Designing a minibinder against FliW

The target was the flagellar assembly protein FliW from Micrococcales.

Target sequence: MSAALTFLTPPPGLEPLLDFTLDDIAGAAGVYSLQSAADDRIRLFVLDAGVFLPEYSPEISDVQGSALDLTTGEDAMVLVVANPGGDGTTVNLLAPIVVNSTTGRCVQVILDDQAWSMHERLTPQH

Starting binder sequence: MKSSKELIEENRKIIKELMKEDPEFAEYVKEYLKEKGPKIKTPKDFFLAHLSLMNYYFAKANRYKR

All structures and outcomes described here came from computer models, and none was measured in an experiment.

The first candidate made the change A59W in the binder's third helix, where Ala59 rested against the target's Leu14 and Leu44 and shared a backbone hydrogen bond with its Arg43. The change was predicted to impair binding severely, and the model could not place the binder with confidence. Tryptophan was probably too large for the space.

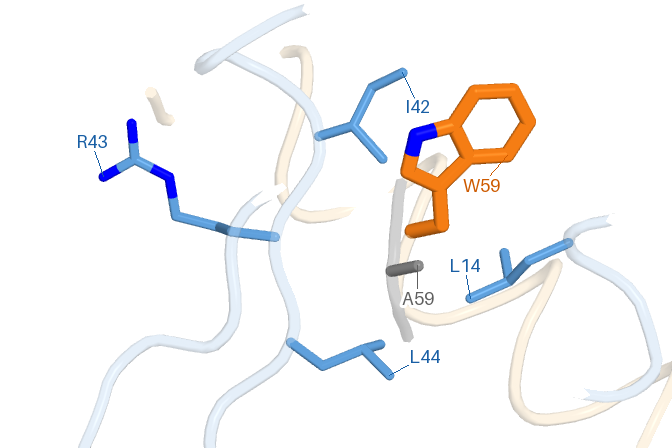
A59W near the target's Leu14, Ile42, Arg43 and Leu44, with the old side chain in gray, the new one in orange and target residues in blue. The close-ups each come from a single predicted structure, whose polar contacts are dashed; some don't hold up in repeat predictions, and the text doesn't count them.

Next came K2Y, at a loop residue that only grazed the target's Ala115. Predicted binding was about the same, and the starting design was kept. Tyrosine made equally little contact, which suggested that this position lay at the fringe of the interface.

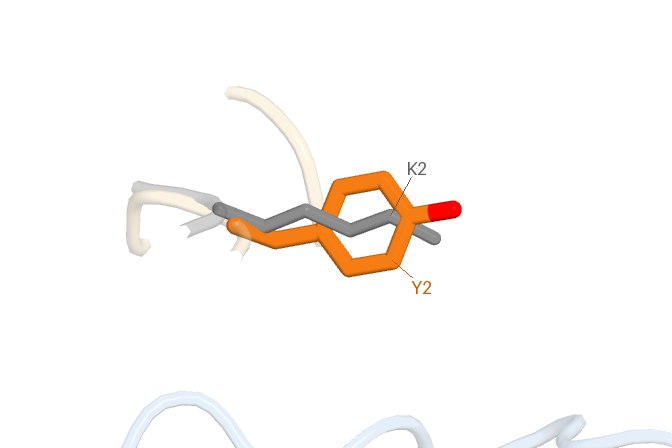
K2Y, with no target residue close enough to be drawn.

Another candidate combined N11V, R63E and R66D. The binder's Asn11 lay against the target's Met118, Arg63 sat near the like charge of the target's Arg41, and Arg66 brushed its Arg43. The set was inferior by the score. Glu63 removed the repulsion and Asp66 formed a salt bridge with Arg43, but although Val11 still reached Met118, the binder's Met54 no longer did. Better charge matching was apparently not enough to carry this combination.

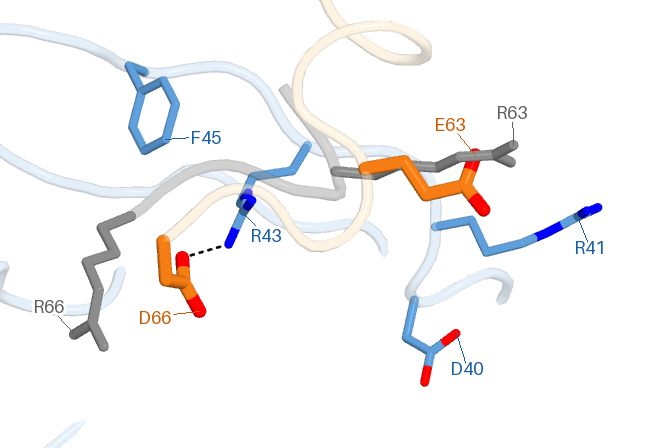
R63E and R66D near the target's Asp40, Arg41, Arg43 and Phe45.

I14G, Y28S and L48F were tried together. Ile14 leaned on the target's His119, Tyr28 in the second helix skimmed its Gly13, and Leu48 sat against its Pro12 and Ile110. This candidate was predicted to diminish binding. Phe48 kept both partners, while Gly14 nearly lost His119 and Ser28 had no lasting target contact. Glycine offers no side chain and tends to destabilize helices, so it was a plausible cause, though not an isolated one.

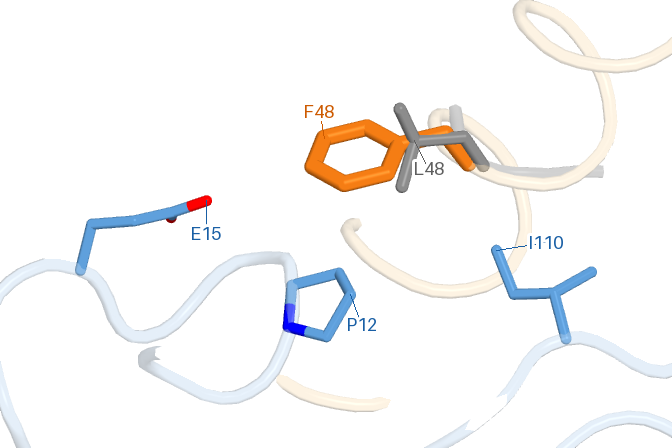
L48F near the target's Pro12, Glu15 and Ile110.

K2V returned to the lysine that grazed the target's Ala115. It left predicted binding essentially unchanged and was not kept. Valine hardly reached Ala115 either. Contacts shifted around the target's Met118 and His119, including a new hydrogen bond from the binder's His50 to His119, with no evident benefit.

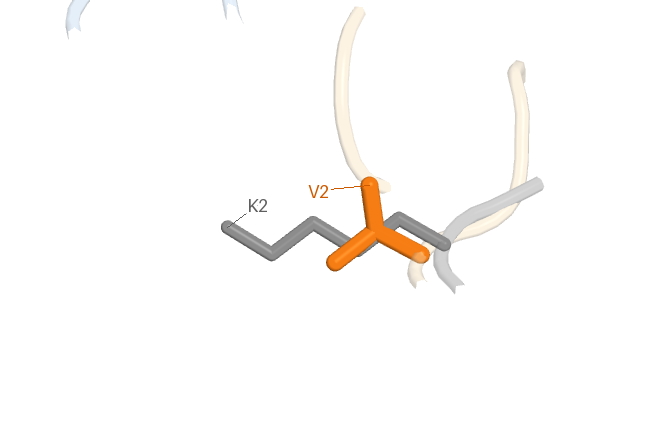
K2V, with no target residue near enough to appear.

F58N replaced a phenylalanine in the third helix that lay against the target's Asn83. It was predicted to improve binding and became the best design so far. Asn58 hydrogen-bonded to Asn83, probably suiting that polar amide better than an aromatic ring had. The bond between the binder's His50 and the target's His119 also appeared here.

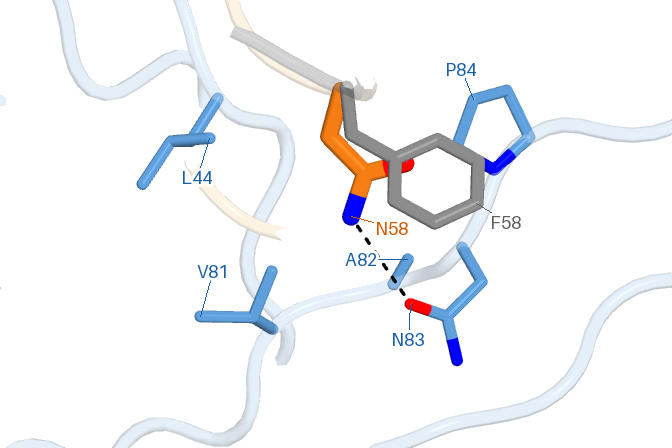
F58N near the target's Leu44, Val81, Ala82, Asn83 and Pro84.

With Asn58 in place, K60L and K65L replaced two lysines that made glancing contact with the target's Ile42 and Arg43, respectively. The score was about level, and neither change was adopted. Both leucines also stayed at the margin, where extra hydrophobic surface presumably had little to bury itself against.

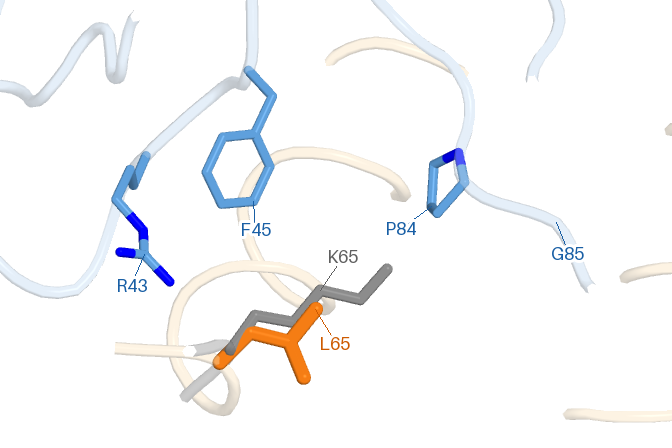
K65L near the target's Arg43, Phe45, Pro84 and Gly85.

The next candidate paired F46K with F47Q. Phe46 had no consistent target contact, whereas Phe47 pressed against the target's Leu94, Asp112 and Met118. The pair was predicted to impair binding. Lys46 remained out of contact, and Gln47 only brushed the target's Leu94, Ile110 and Met118. The cost could have come from looser packing at the interface or from disturbing the binder's own fold.

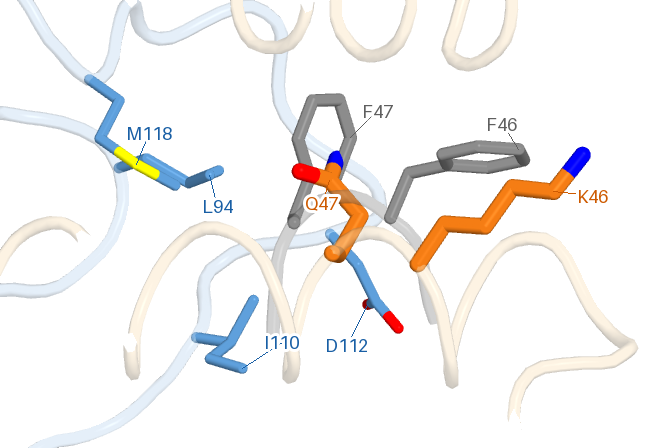
F47Q and F46K, shown with the target's Leu94, Ile110, Asp112 and Met118.

H50L altered a histidine that touched the target's Met118 and hydrogen-bonded to its His119. The result was inferior by the score. Leu50 kept the Met118 contact but could not make the hydrogen bond, although the binder's Asn11 picked up one to His119. This spot seemed to suit a polar ring better than a purely hydrophobic side chain.

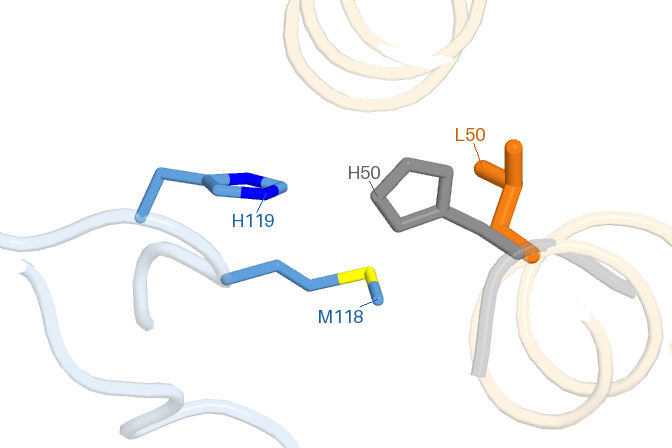
H50L beside the target's Met118 and His119.

In the first helix, S4I and L7N came together. Ser4 had no regular partner on the target, and Leu7 lay against the target's Ser117. The pair was predicted to boost binding and was carried forward into the best design so far. Ile4 settled against the target's Gln114, and Asn7 hydrogen-bonded to the backbone of Gln114 and Trp116. An amide can satisfy a loop's exposed backbone groups as leucine cannot, though either change might have supplied the gain.

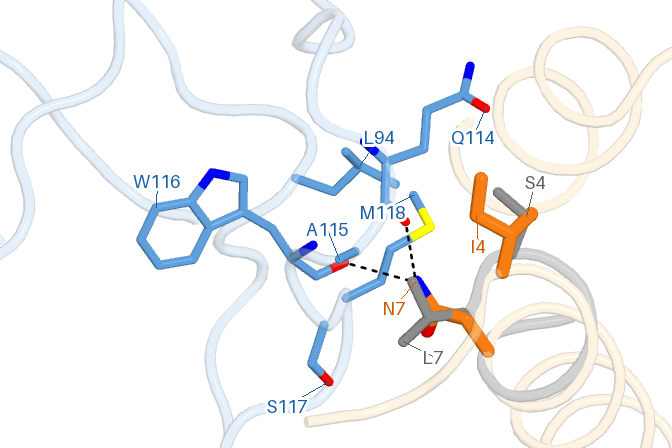
L7N and S4I near the target's Leu94, Gln114, Ala115, Trp116, Ser117 and Met118.

On this background, F46K and F47Q were joined by K65L. Phe46 still had no stable target contact, Phe47 touched the target's Leu94, Ile110, Gln114 and Met118, and Lys65 made a backbone hydrogen bond with its Arg43. The three were predicted to diminish binding. Gln47 made only faint contacts, Leu65 lost its hold, and the binder's Ile4 and Asn7 let go of Gln114. The loosening was widespread and hard to assign to one change.

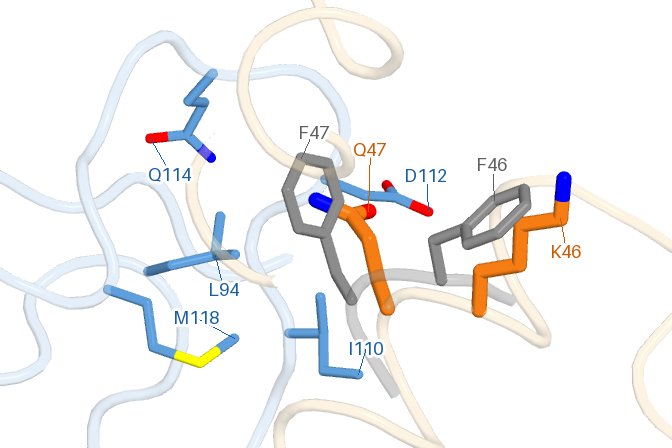
F47Q and F46K, shown with the target's Leu94, Ile110, Asp112, Gln114 and Met118.

Another candidate carried A59D and N62F. Ala59 now lightly touched the target's Leu14 and the stretch from Arg41 to Leu44, while Asn62 had a backbone hydrogen bond with its Arg43 and lay against its Phe45. This design was far inferior by the score, and no reliable binding arrangement emerged. A charge among hydrophobic side chains, a bulky ring beside the target's strand, or both may have spoiled the fit.

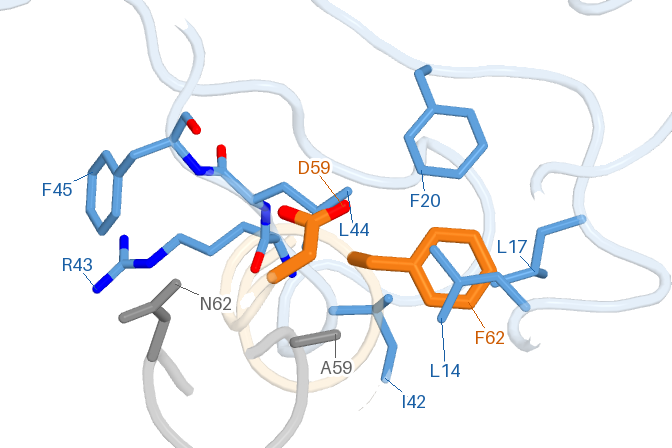
N62F and A59D laid onto the earlier design's pose, near the target's Leu14, Ile42, Arg43, Leu44 and Phe45.

I14H changed only the isoleucine resting on the target's His119. It was predicted to impair binding. His14 still touched His119, but the binder's Asn7 and Phe47 lost contacts with the target's Gln114. The local contact did not explain the result; isoleucine may have been better at holding the first helix in position.

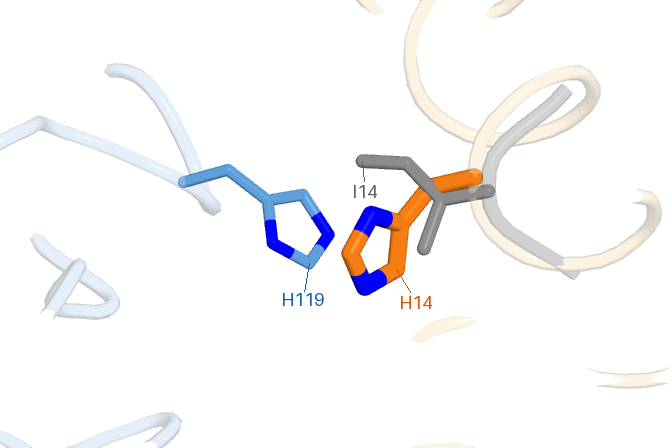
I14H beside the target's His119.

E10V and A59K followed. Glu10 just reached the target's Ser117, and Ala59 had its light contacts around the target's Leu14 and Ile42. The candidate was inferior by the score. Val10 had no lasting target contact, while Lys59 lay against Leu14 and Ile42. A flexible lysine could perhaps be accommodated more easily than tryptophan, but every candidate that enlarged position 59 had fared worse.

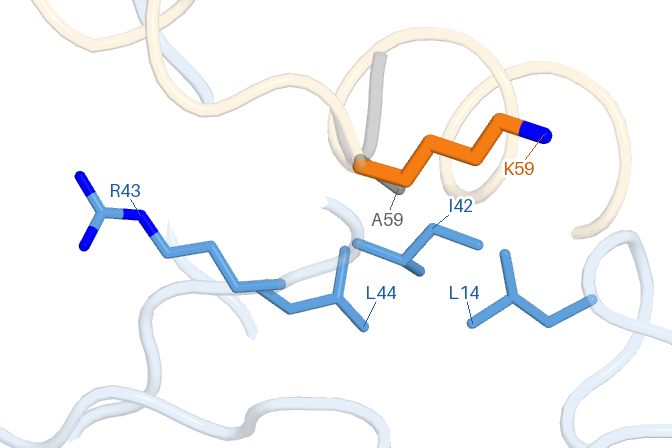
A59K near the target's Leu14, Ile42, Arg43 and Leu44.

N11D was then paired with K65L. Asn11 skimmed the target's Met118 and His119, and Lys65 had its backbone hydrogen bond with the target's Arg43. Together they were predicted to diminish binding. Asp11 moved against Met118, and Leu65 kept the backbone bond while adding the target's Phe45. The binder's Ile4 and Asn7 lost contacts with the target's Gln114, but the cause of the decline was unclear.

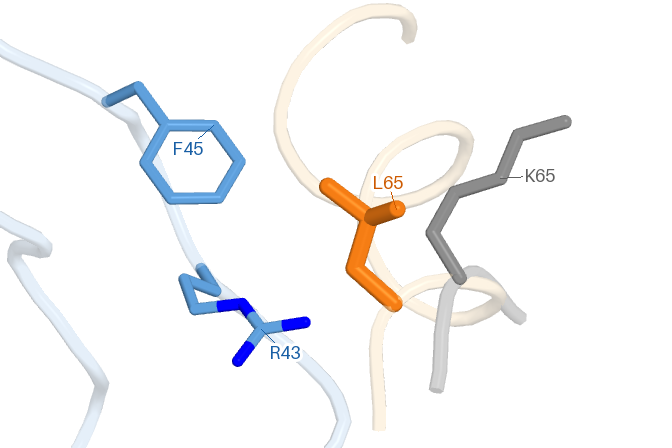
K65L beside the target's Arg43 and Phe45.

The next candidate combined N11D, F46K and H50L. Asn11 lightly touched the target's Met118 and His119, Phe46 had no regular target partner, and His50 touched Met118 and hydrogen-bonded to His119. The predicted impairment of binding was large. Asp11 contacted both target residues, Lys46 touched nothing on the target consistently, and Leu50 kept only Met118. H50L had already been unfavorable alone, and its companions may have added to the cost.

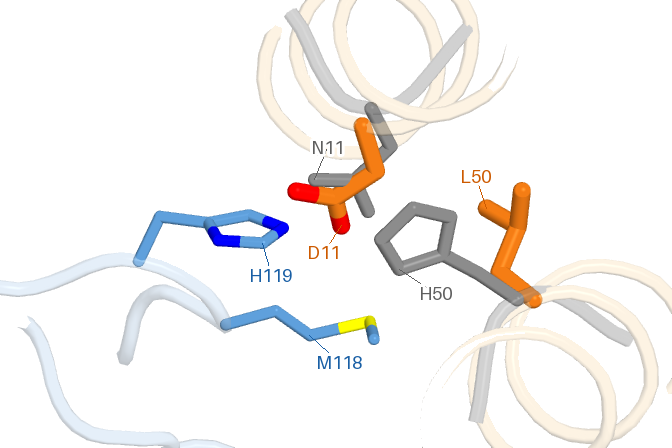
N11D and H50L beside the target's Met118 and His119.

N11D also appeared with F47Q and K60L. Asn11 grazed the target's Met118 and His119, Phe47 sat against its Leu94, Ile110, Gln114 and Met118, and Lys60 had no persistent target contact. This set was predicted to improve binding, and all three changes entered the best design so far. Asp11 lay against Met118, Gln47 rested on Leu94 and Ile110, and Leu60 stayed clear of the target. The binder's Ile4 and Asn7 shifted from Gln114 to the target's Ala115, and His50 lost its hydrogen bond. The contacts did not single out a cause, but unlike the earlier candidates with F47Q, this one retained Phe46.

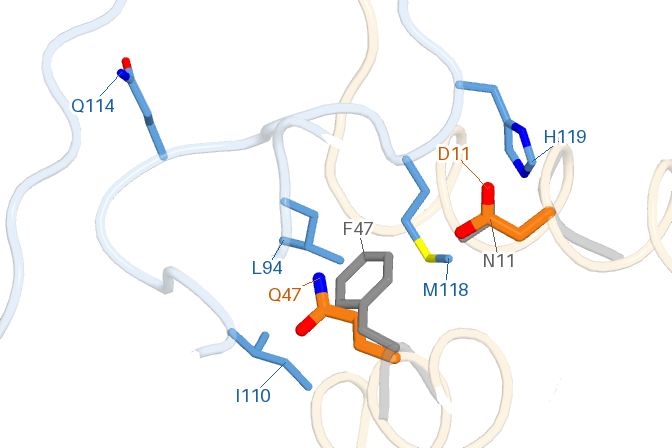
F47Q and N11D near the target's Leu94, Ile110, Gln114, Met118 and His119.

F46K was then made by itself, at the phenylalanine with no consistent target contact. It was inferior by the score and was dropped. Lys46 did not engage the target either, and the neighboring Gln47 lost the target's Ile110. Phe46 probably supported the binder's own fold, so its loss may also have burdened the earlier combinations containing F46K.

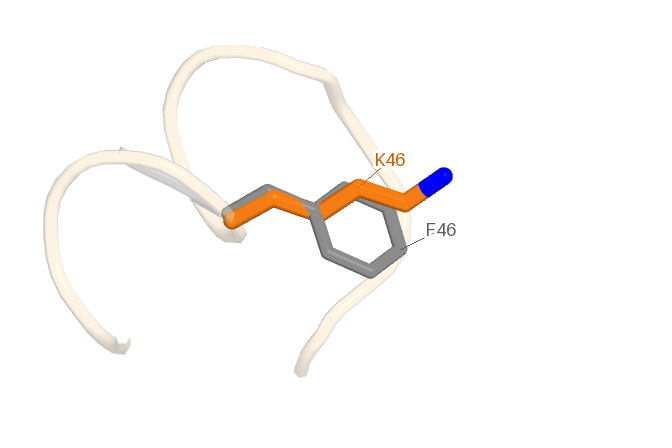
F46K, with no target residue close enough to be shown.

The best design overall carried S4I, L7N, N11D, F47Q, F58N and K60L. It was far superior to the starting design by the score, and its interface was predicted with confidence.

Final binder sequence: MKSIKENIEEDRKIIKELMKEDPEFAEYVKEYLKEKGPKIKTPKDFQLAHLSLMNYYNALANRYKR

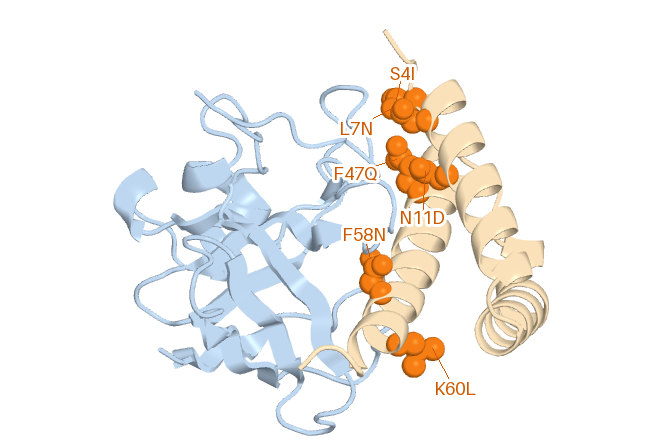
The whole final complex, with the target in pale blue, the binder in pale orange and the side chains that differ from the start as orange spheres.

The predictions favored a binder whose third helix combined hydrophobic packing with well-placed amides. The binder's Leu48 and Leu51 covered the target's Pro12 and Ile110, Asn55 hydrogen-bonded to its Pro12 backbone and Gln108, and Met54 met its Met118 and His119, although none of these binder positions was varied alone. Asparagine at binder position 58, facing the target's Asn83, was the clearest single gain. Position 47 could take glutamine against the target's Leu94 and Ile110 in the company of Asp11 and Leu60, and Asn62 and Lys65 held the target's Arg43 through backbone hydrogen bonds.

Along the target's loop from Gln114 to His119, the predictions favored the binder's Ile4 together with a backbone-bonding Asn7, isoleucine at 14, and histidine over leucine at 50. They favored keeping Phe46 despite its lack of target contacts, and keeping alanine at 59. The changes to avoid were bulky or charged side chains at 59, lysine at 46, leucine at 50 and histidine at 14, while the changes tried at position 2 made little predicted difference.